# A nanobody against a helical face of a monooxygenase

Let's begin with a single aspartate. It sits on a helical face of an antibiotic biosynthesis monooxygenase from Microbacteriaceae, and our starting nanobody met it with backbone hydrogen bonds from its CDR2 loop.

Here is the target: MIVEHALIPVGPGEEADFERAFAAARKLIESSPGFLGLTLSRGVEAPTTHLLIVQWENSRMVGAGFTISPAFRQWSTLLHDSYQQFPVVEHFSFIA

And here is the starting nanobody: EVQLVESGGGLVQAGGSLRLSCVASGIDFSRSALAWYRQPPGNERDWVATIGRKRSDYADSVKGRFTVSRDNAKNTLYLQMNSLEPEDTATYYCWDVYEDIWGQGTLVTVSS

In silico complex, binder last:
């Protein structure tokens, strides 16, 4: 199992639009092969920062699957309008 | 209430062009994300193009031939289709991504 982590810097005043866009975009990633789950959280100290955690069966489902798919192109188009800058996306092997 | 109405479909010869329109009402169009999908006869609905507030992207099969655009003053989404081929024959739908609302569709038939 792979954990995908991103801190998303949403533009000030864009939070509601981003969260609405995310609710719509969620169906695109949920239908992707190897998707296991996600959470989106809003920062308490900095509400423009959002934490995205996605769980995948393996790294191939991300790199060779979702990120090269038509679903990802639609996902990117929907969400990137709200970003202050492109987030650093990191991946972790689940241990416990 | 939200409504999407497509128009501009019809019969066109291969190599020809068509421009589809989708007029939206009941939404804040300038803040919406919109998409074109198509359903070939007897097949599943396929993604064609998506346009957000700032960005657009296309399926590989139409990239370079189709252009999605929007006119926020007219609440209208467009699809310019050039170099049409028989495999482009389908019912074309617009979709409001945020509201999860579909139009009724407009038929495009491309003859050889």
């Amino acid at each position: 199992m792979i954990v995908e982590h991103a801190l998303i810097p949403v533009g000030p005043g864009e939070e509601a639009d981003f969260e609405r866009a995310f609710a719509a975009a969620r169906k695109l990633i949920e239908s992707s092969p190897g998707f296991l789950g996600l959470t989106l959280s809003r920062g308490v100290e900095a509400p423009t920062t959002h934490l995205l955690i996605v769980q995948w069966e393996n790294s191939r489902m991300v790199g060779a699957g979702f990120t090269i798919s038509p679903a990802f192109r639609q996902w990117s188009t929907l969400l990137h309008d709200s970003y202050q800058q492109f987030p650093v996306v990191e991946h972790f092997s689940f241990i416990a | 209430e939200v409504q999407l109405v497509e128009s501009g479909g019809g019969l066109v010869q291969a190599g020809g062009s068509l421009r589809l329109s989708c007029v939206a009402s009941g939404i804040d169009f300038s803040r919406s994300a919109l998409a074109w999908y198509r359903q070939p006869p007897g097949n599943e609905r396929d993604w064609v193009a998506t346009i957000g507030r700032k960005r657009s992207d296309y399926a590989d099969s139409v990239k370079g031939r189709f252009t999605v655009s929007r006119d926020n003053a007219k609440n209208t989404l467009y699809l310019q289709m050039n170099s049409l081929e028989p495999e482009d024959t389908a019912t074309y739908y617009c979709w409001d991504v945020y509201e999860d609302i579909w139009g009724q569709g407009t038929l495009v038939t491309v003859s050889s």

Numbering runs sequentially along each chain, with no antibody scheme. That aspartate is the target's D81. Nearby, the binder's CDR3 lay against the target's R20, A21, A24, K27 and L78, while its framework reached P70, R73 and Q74. Every structure and outcome you will meet was computed, judged at the predicted interface, and never measured.

## A33R

In the binder's CDR1, A33 grazed the target's L78. With arginine there, predicted affinity decreased sharply. No reliable pose emerged, perhaps because a long, charged side chain did not fit beside that leucine.

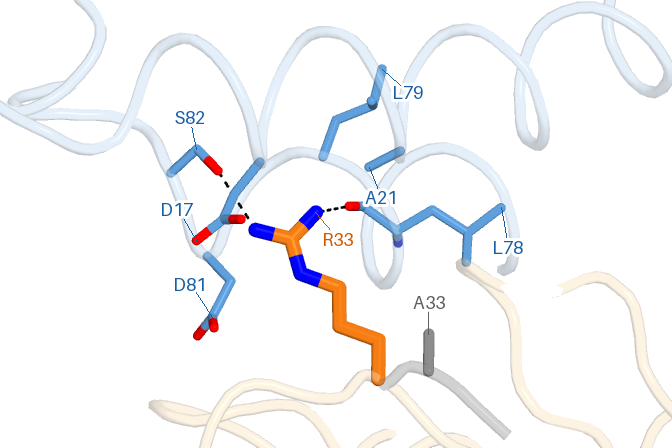
A33R near the target's A21, L78 and D81, with the old side chain gray, the new one orange and target residues blue. Throughout, dashed lines are the polar contacts of just the one model drawn; some don't hold up in repeat predictions, and the text doesn't count them.

## V97T/Y98R

In CDR3, V97 rested on the target's L78, and Y98 covered R20, A21 and A24. Replacing both was predicted to weaken binding greatly. The pose became uncertain; plausibly, polar replacements suited this largely nonpolar patch poorly.

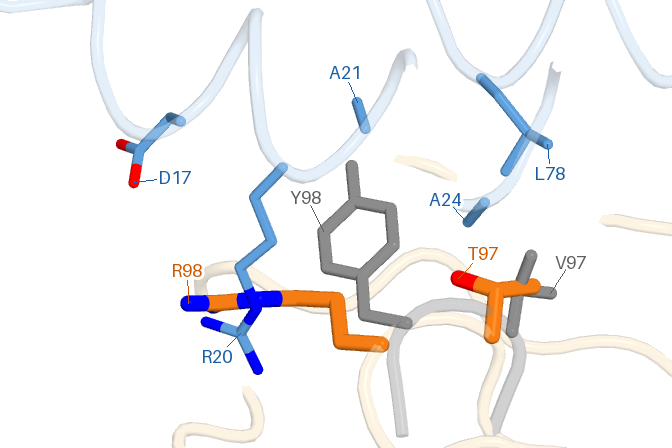
V97T/Y98R laid onto the earlier pose, beside the target's R20, A21, A24 and L78.

## I51L/D57H

In CDR2, I51 had no consistent target contact, while D57 formed a salt bridge with the target's R73. This variant underperformed badly in silico. It had no dependable pose, and losing the negative charge is one possible cause.

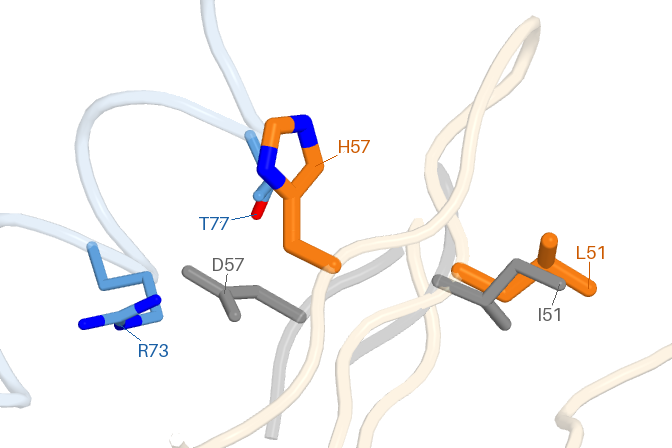
I51L/D57H with the target's R73 and T77.

## E99M/D100F

The CDR3 acids E99 and D100 paired with the target's R20 and K27, respectively. Making both hydrophobic was expected to hurt considerably. The model could not place the binder with confidence, possibly because neither replacement could complement those positive charges.

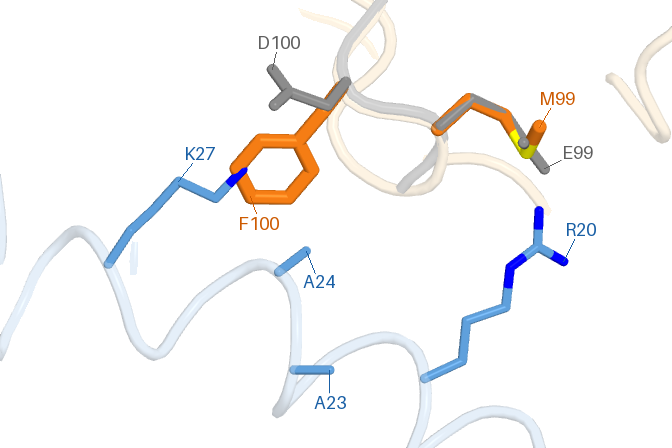
E99M/D100F overlaid on the earlier pose, near the target's R20 and K27.

## R31K/R53T

R31 in CDR1 bridged to the target's D17. R53 in CDR2 bridged to E14 and hydrogen-bonded to D81 and S82. The variant was far inferior by the score, and its pose was unresolved. Threonine lacks arginine's reach and charge, though R31K may also have contributed.

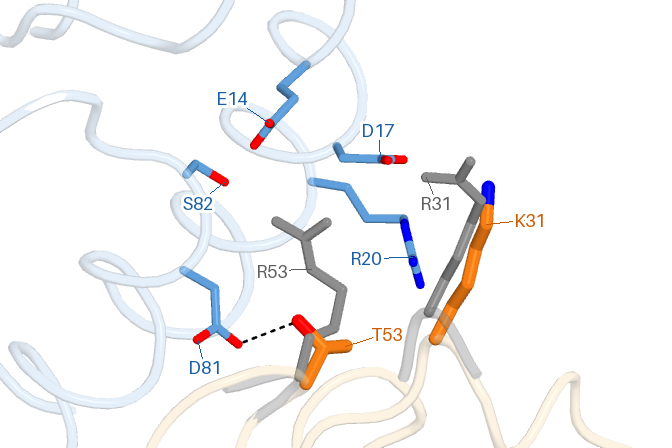
R31K/R53T with the target's E14, D17, D81 and S82.

## R55N/Y58E

The binder's R55 leaned on the target's H80, and Y58 only brushed R73. With these mutations, predicted affinity increased, and the variant became the best design so far. N55 hydrogen-bonded to D81 through both backbone and side chain, while E58 made a backbone hydrogen bond to R73. Either new link could explain the gain.

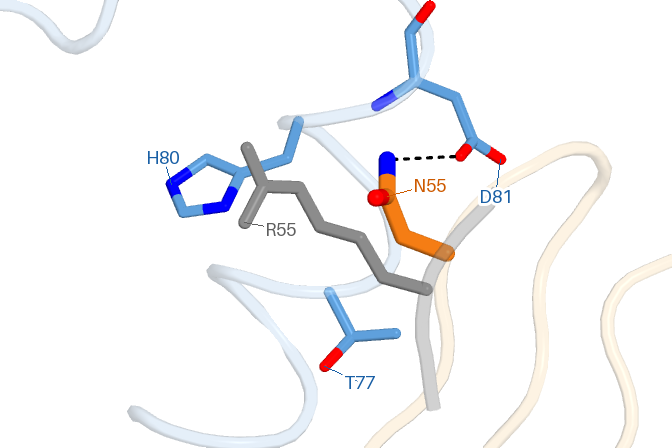
R55N beside the target's T77, H80 and D81.

## V97I

In that new design, the binder's V97 only skimmed the target's A24 and L78. Isoleucine was predicted to strengthen binding and was carried forward. I97 packed against L78 and made a backbone hydrogen bond to K27, while the binder's A33, T50 and W95 gained packing too. One extra carbon seems to have seated the loop more snugly.

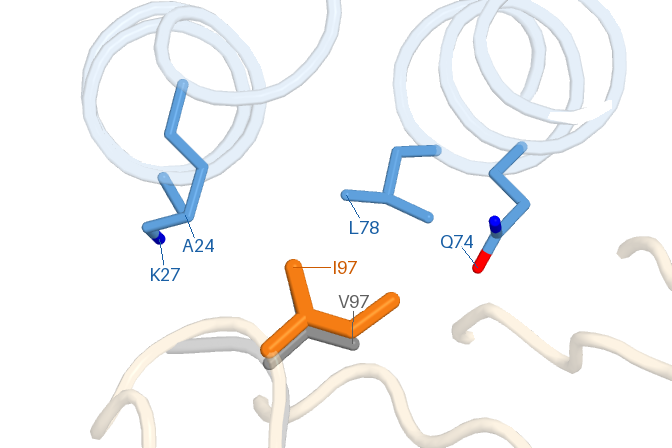
V97I among the target's A24, K27, Q74 and L78.

## K54S/Y98F

The binder's K54 now bridged to the target's E14 and bonded to D81, while Y98 still covered R20, A21 and A24. The pair was expected to hurt substantially. F98 kept that packing and S54 still bonded to D81, but the lysine's salt bridge vanished, as did I97's bond to K27. The missing charge or the missing tyrosine hydroxyl could be responsible.

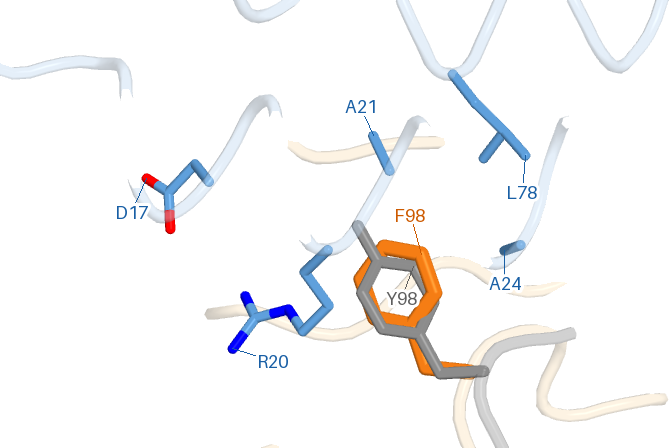
Y98F with the target's R20, A21 and A24.

## N55L/I97V

The binder's N55 hydrogen-bonded to the target's D81, and I97 engaged K27 and L78. This variant underperformed in silico. L55 packed on H80 and D81 but kept only the backbone bond, and V97 lost the link to K27. Returning to valine probably undid the earlier gain, and losing the amide may have added to the cost.

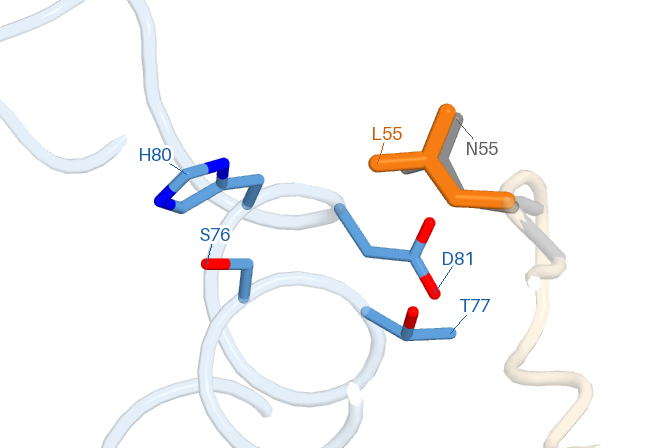
N55L near the target's H80 and D81.

## G52Y

G52 in CDR2 made only glancing contact with the target's T77 and D81. Tyrosine left predicted affinity essentially unchanged, so it was not kept. Its ring reached A21 and L78, but R31's bridge to D17 and R53's backbone bond to D81 disappeared. Gains and losses apparently cancelled.

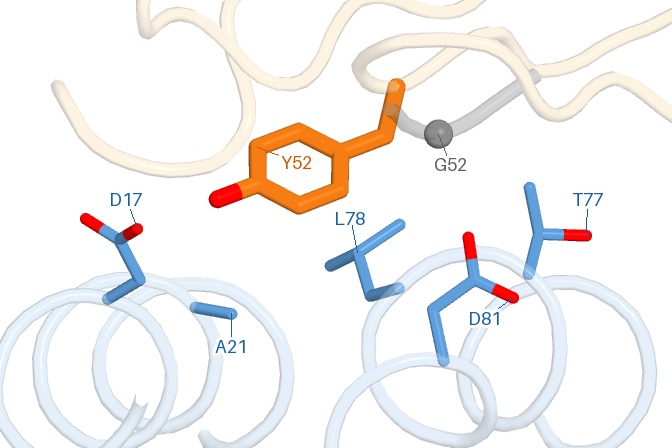
G52Y with the target's A21, T77, L78 and D81.

## S56A

The binder's S56 lay just within reach of the target's T77. Alanine was comparable by the score, and serine stayed. The contact remained faint, suggesting that the hydroxyl contributed little.

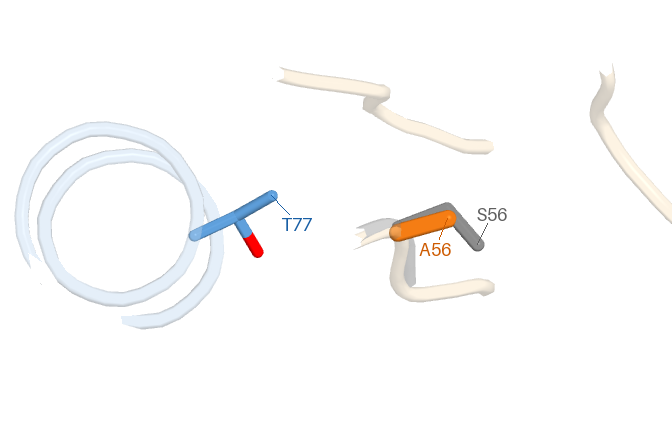
S56A next to the target's T77.

## D57L

Here the binder's D57, still paired with the target's R73, was mutated alone. Predicted affinity decreased steeply. L57 packed against the arginine, but the salt bridge was gone. Leucine is roughly aspartate's size, so charge was probably what mattered, which also fits I51L/D57H.

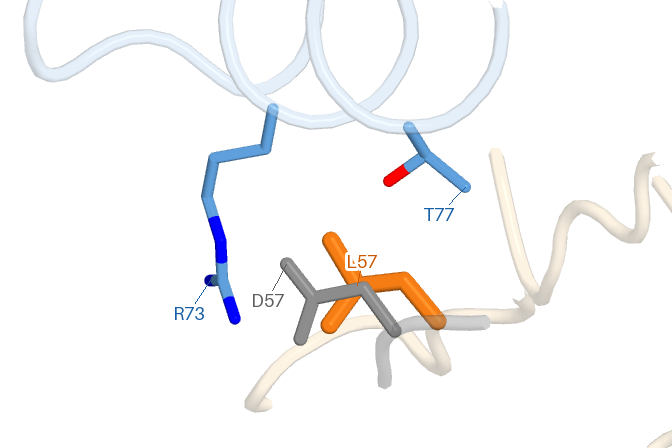
D57L with the target's R73 and T77.

## I97W/Y98E

The binder's I97 touched the target's K27 and L78, and Y98 spanned R20, A21 and A24. These mutations were predicted to weaken binding markedly. W97 reached further, to L28 and Q74, and E98 bridged to R20 but left both alanines. Those new contacts may not have repaid the loss of an aromatic cover, or tryptophan may have been too bulky.

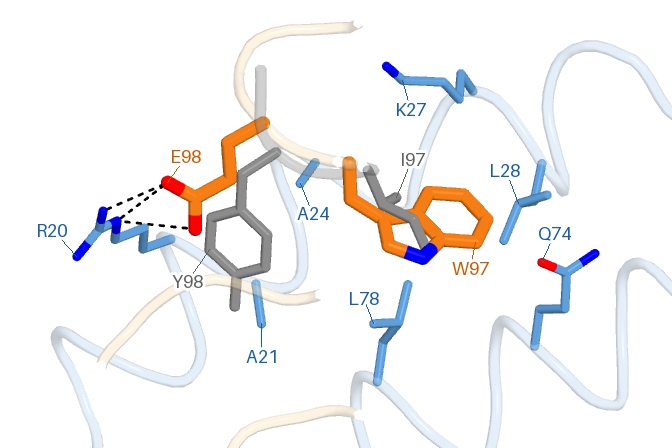
I97W/Y98E with the target's R20, A21, A24, L28 and L78.

## A33G/G52H

The binder's A33 packed against the target's L78, while G52 hardly met T77 and D81. This variant outperformed the best design so far in silico and replaced it. H52 packed on all three residues and hydrogen-bonded to D81 and the backbone of L78, although the bridges from R53 to D17 and K54 to E14 were lost. Histidine's compact, polar ring likely suited this spot, and G33, now withdrawn from L78, may have made room. The two mutations were not tested separately.

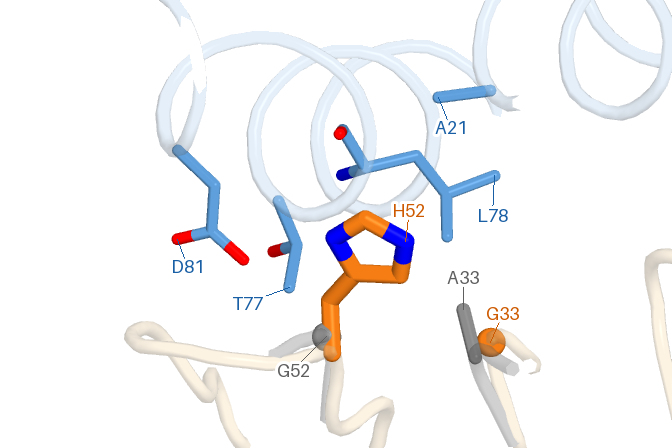
A33G/G52H with the target's A21, T77, L78 and D81.

## K54Y/I97E

The binder's K54 held the target's D81 through packing and a backbone bond, and I97 still engaged K27 and L78. The variant was greatly inferior by the score. No trustworthy pose remained. A carboxylate against L78 could be costly, as could exchanging lysine for a bulky ring.

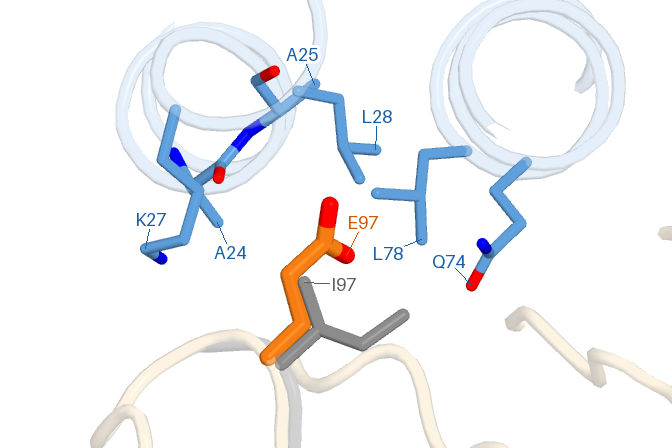
I97E placed on the earlier pose, near the target's A24, K27 and L78.

## R53K/Y98W

The binder's R53 linked the target's E14, D81 and S82, while Y98 lay over R20, A21 and A24. These conservative-looking mutations were expected to hurt badly. K53 bridged to D81 but lost E14 and S82. W98 added L78, while H52 lost its hold on D81. Lysine perhaps could not reproduce arginine's branched bonding, or the larger ring displaced CDR2.

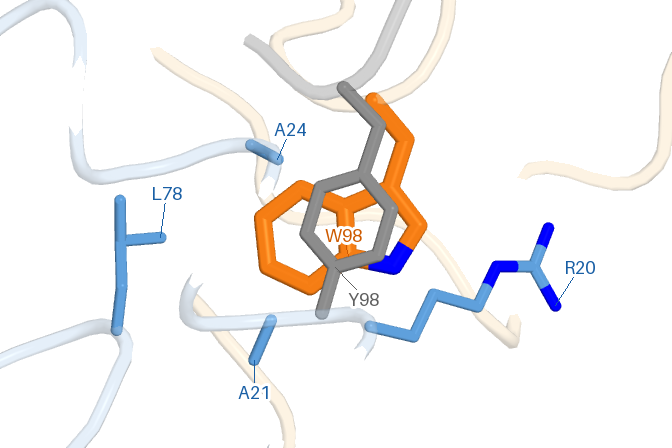
Y98W against the target's R20, A21, A24 and L78.

## G33F/E58Q

The binder's G33 scarcely reached the target's L78, and E58 made a backbone bond to R73. Predicted affinity decreased by a wide margin. Q58 kept that bond and F33 packed on R20, A21, A24 and L78, but H52 and R53 lost hydrogen bonds to D81. As with A33R, bulk may have crowded the interface, though removing a negative charge near R73 could also matter.

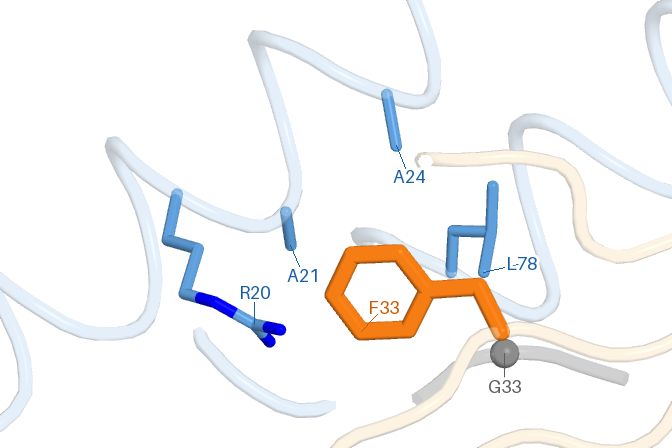
G33F with the target's R20, A21, A24 and L78.

## What this target wants

The best design overall carried A33G/G52H/R55N/Y58E/V97I. It was far superior to the start by the score, with a confidently predicted interface.

Here is its sequence: EVQLVESGGGLVQAGGSLRLSCVASGIDFSRSGLAWYRQPPGNERDWVATIHRKNSDEADSVKGRFTVSRDNAKNTLYLQMNSLEPEDTATYYCWDIYEDIWGQGTLVTVSS

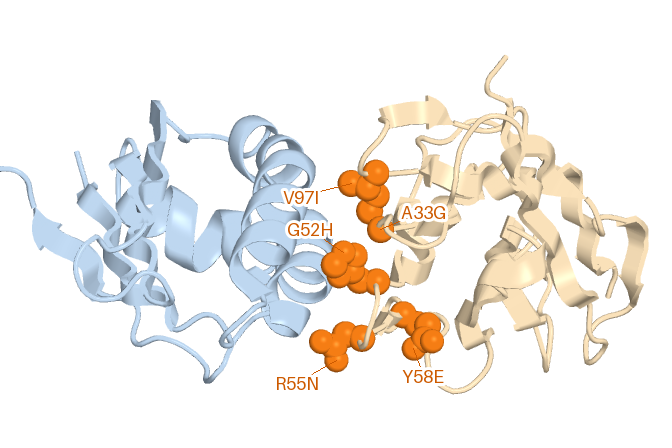
The final complex, with the target pale blue, the binder pale orange and side chains that differ from the start as orange spheres.

So what should you take away? The predictions favor surrounding the target's D81 with hydrogen-bonding partners, here the binder's H52, R53, K54 and N55, with the arginine also reaching E14 and S82. They favor a negative charge at binder position 57, facing the target's R73. On the nonpolar patch, they favor isoleucine at 97 against L78 and tyrosine at 98 over A21 and A24. The framework's Y37, W47 and D60 supported the interface around R73 and Q74, but were never varied.

The predictions argue against bulk at binder position 33, charged replacements at 97 or 98, and stripping both acids from 99 and 100, although much of that evidence came from paired mutations. Above all, be wary of extra packing that costs hydrogen bonds to the target's D81: in these models, that trade did not pay.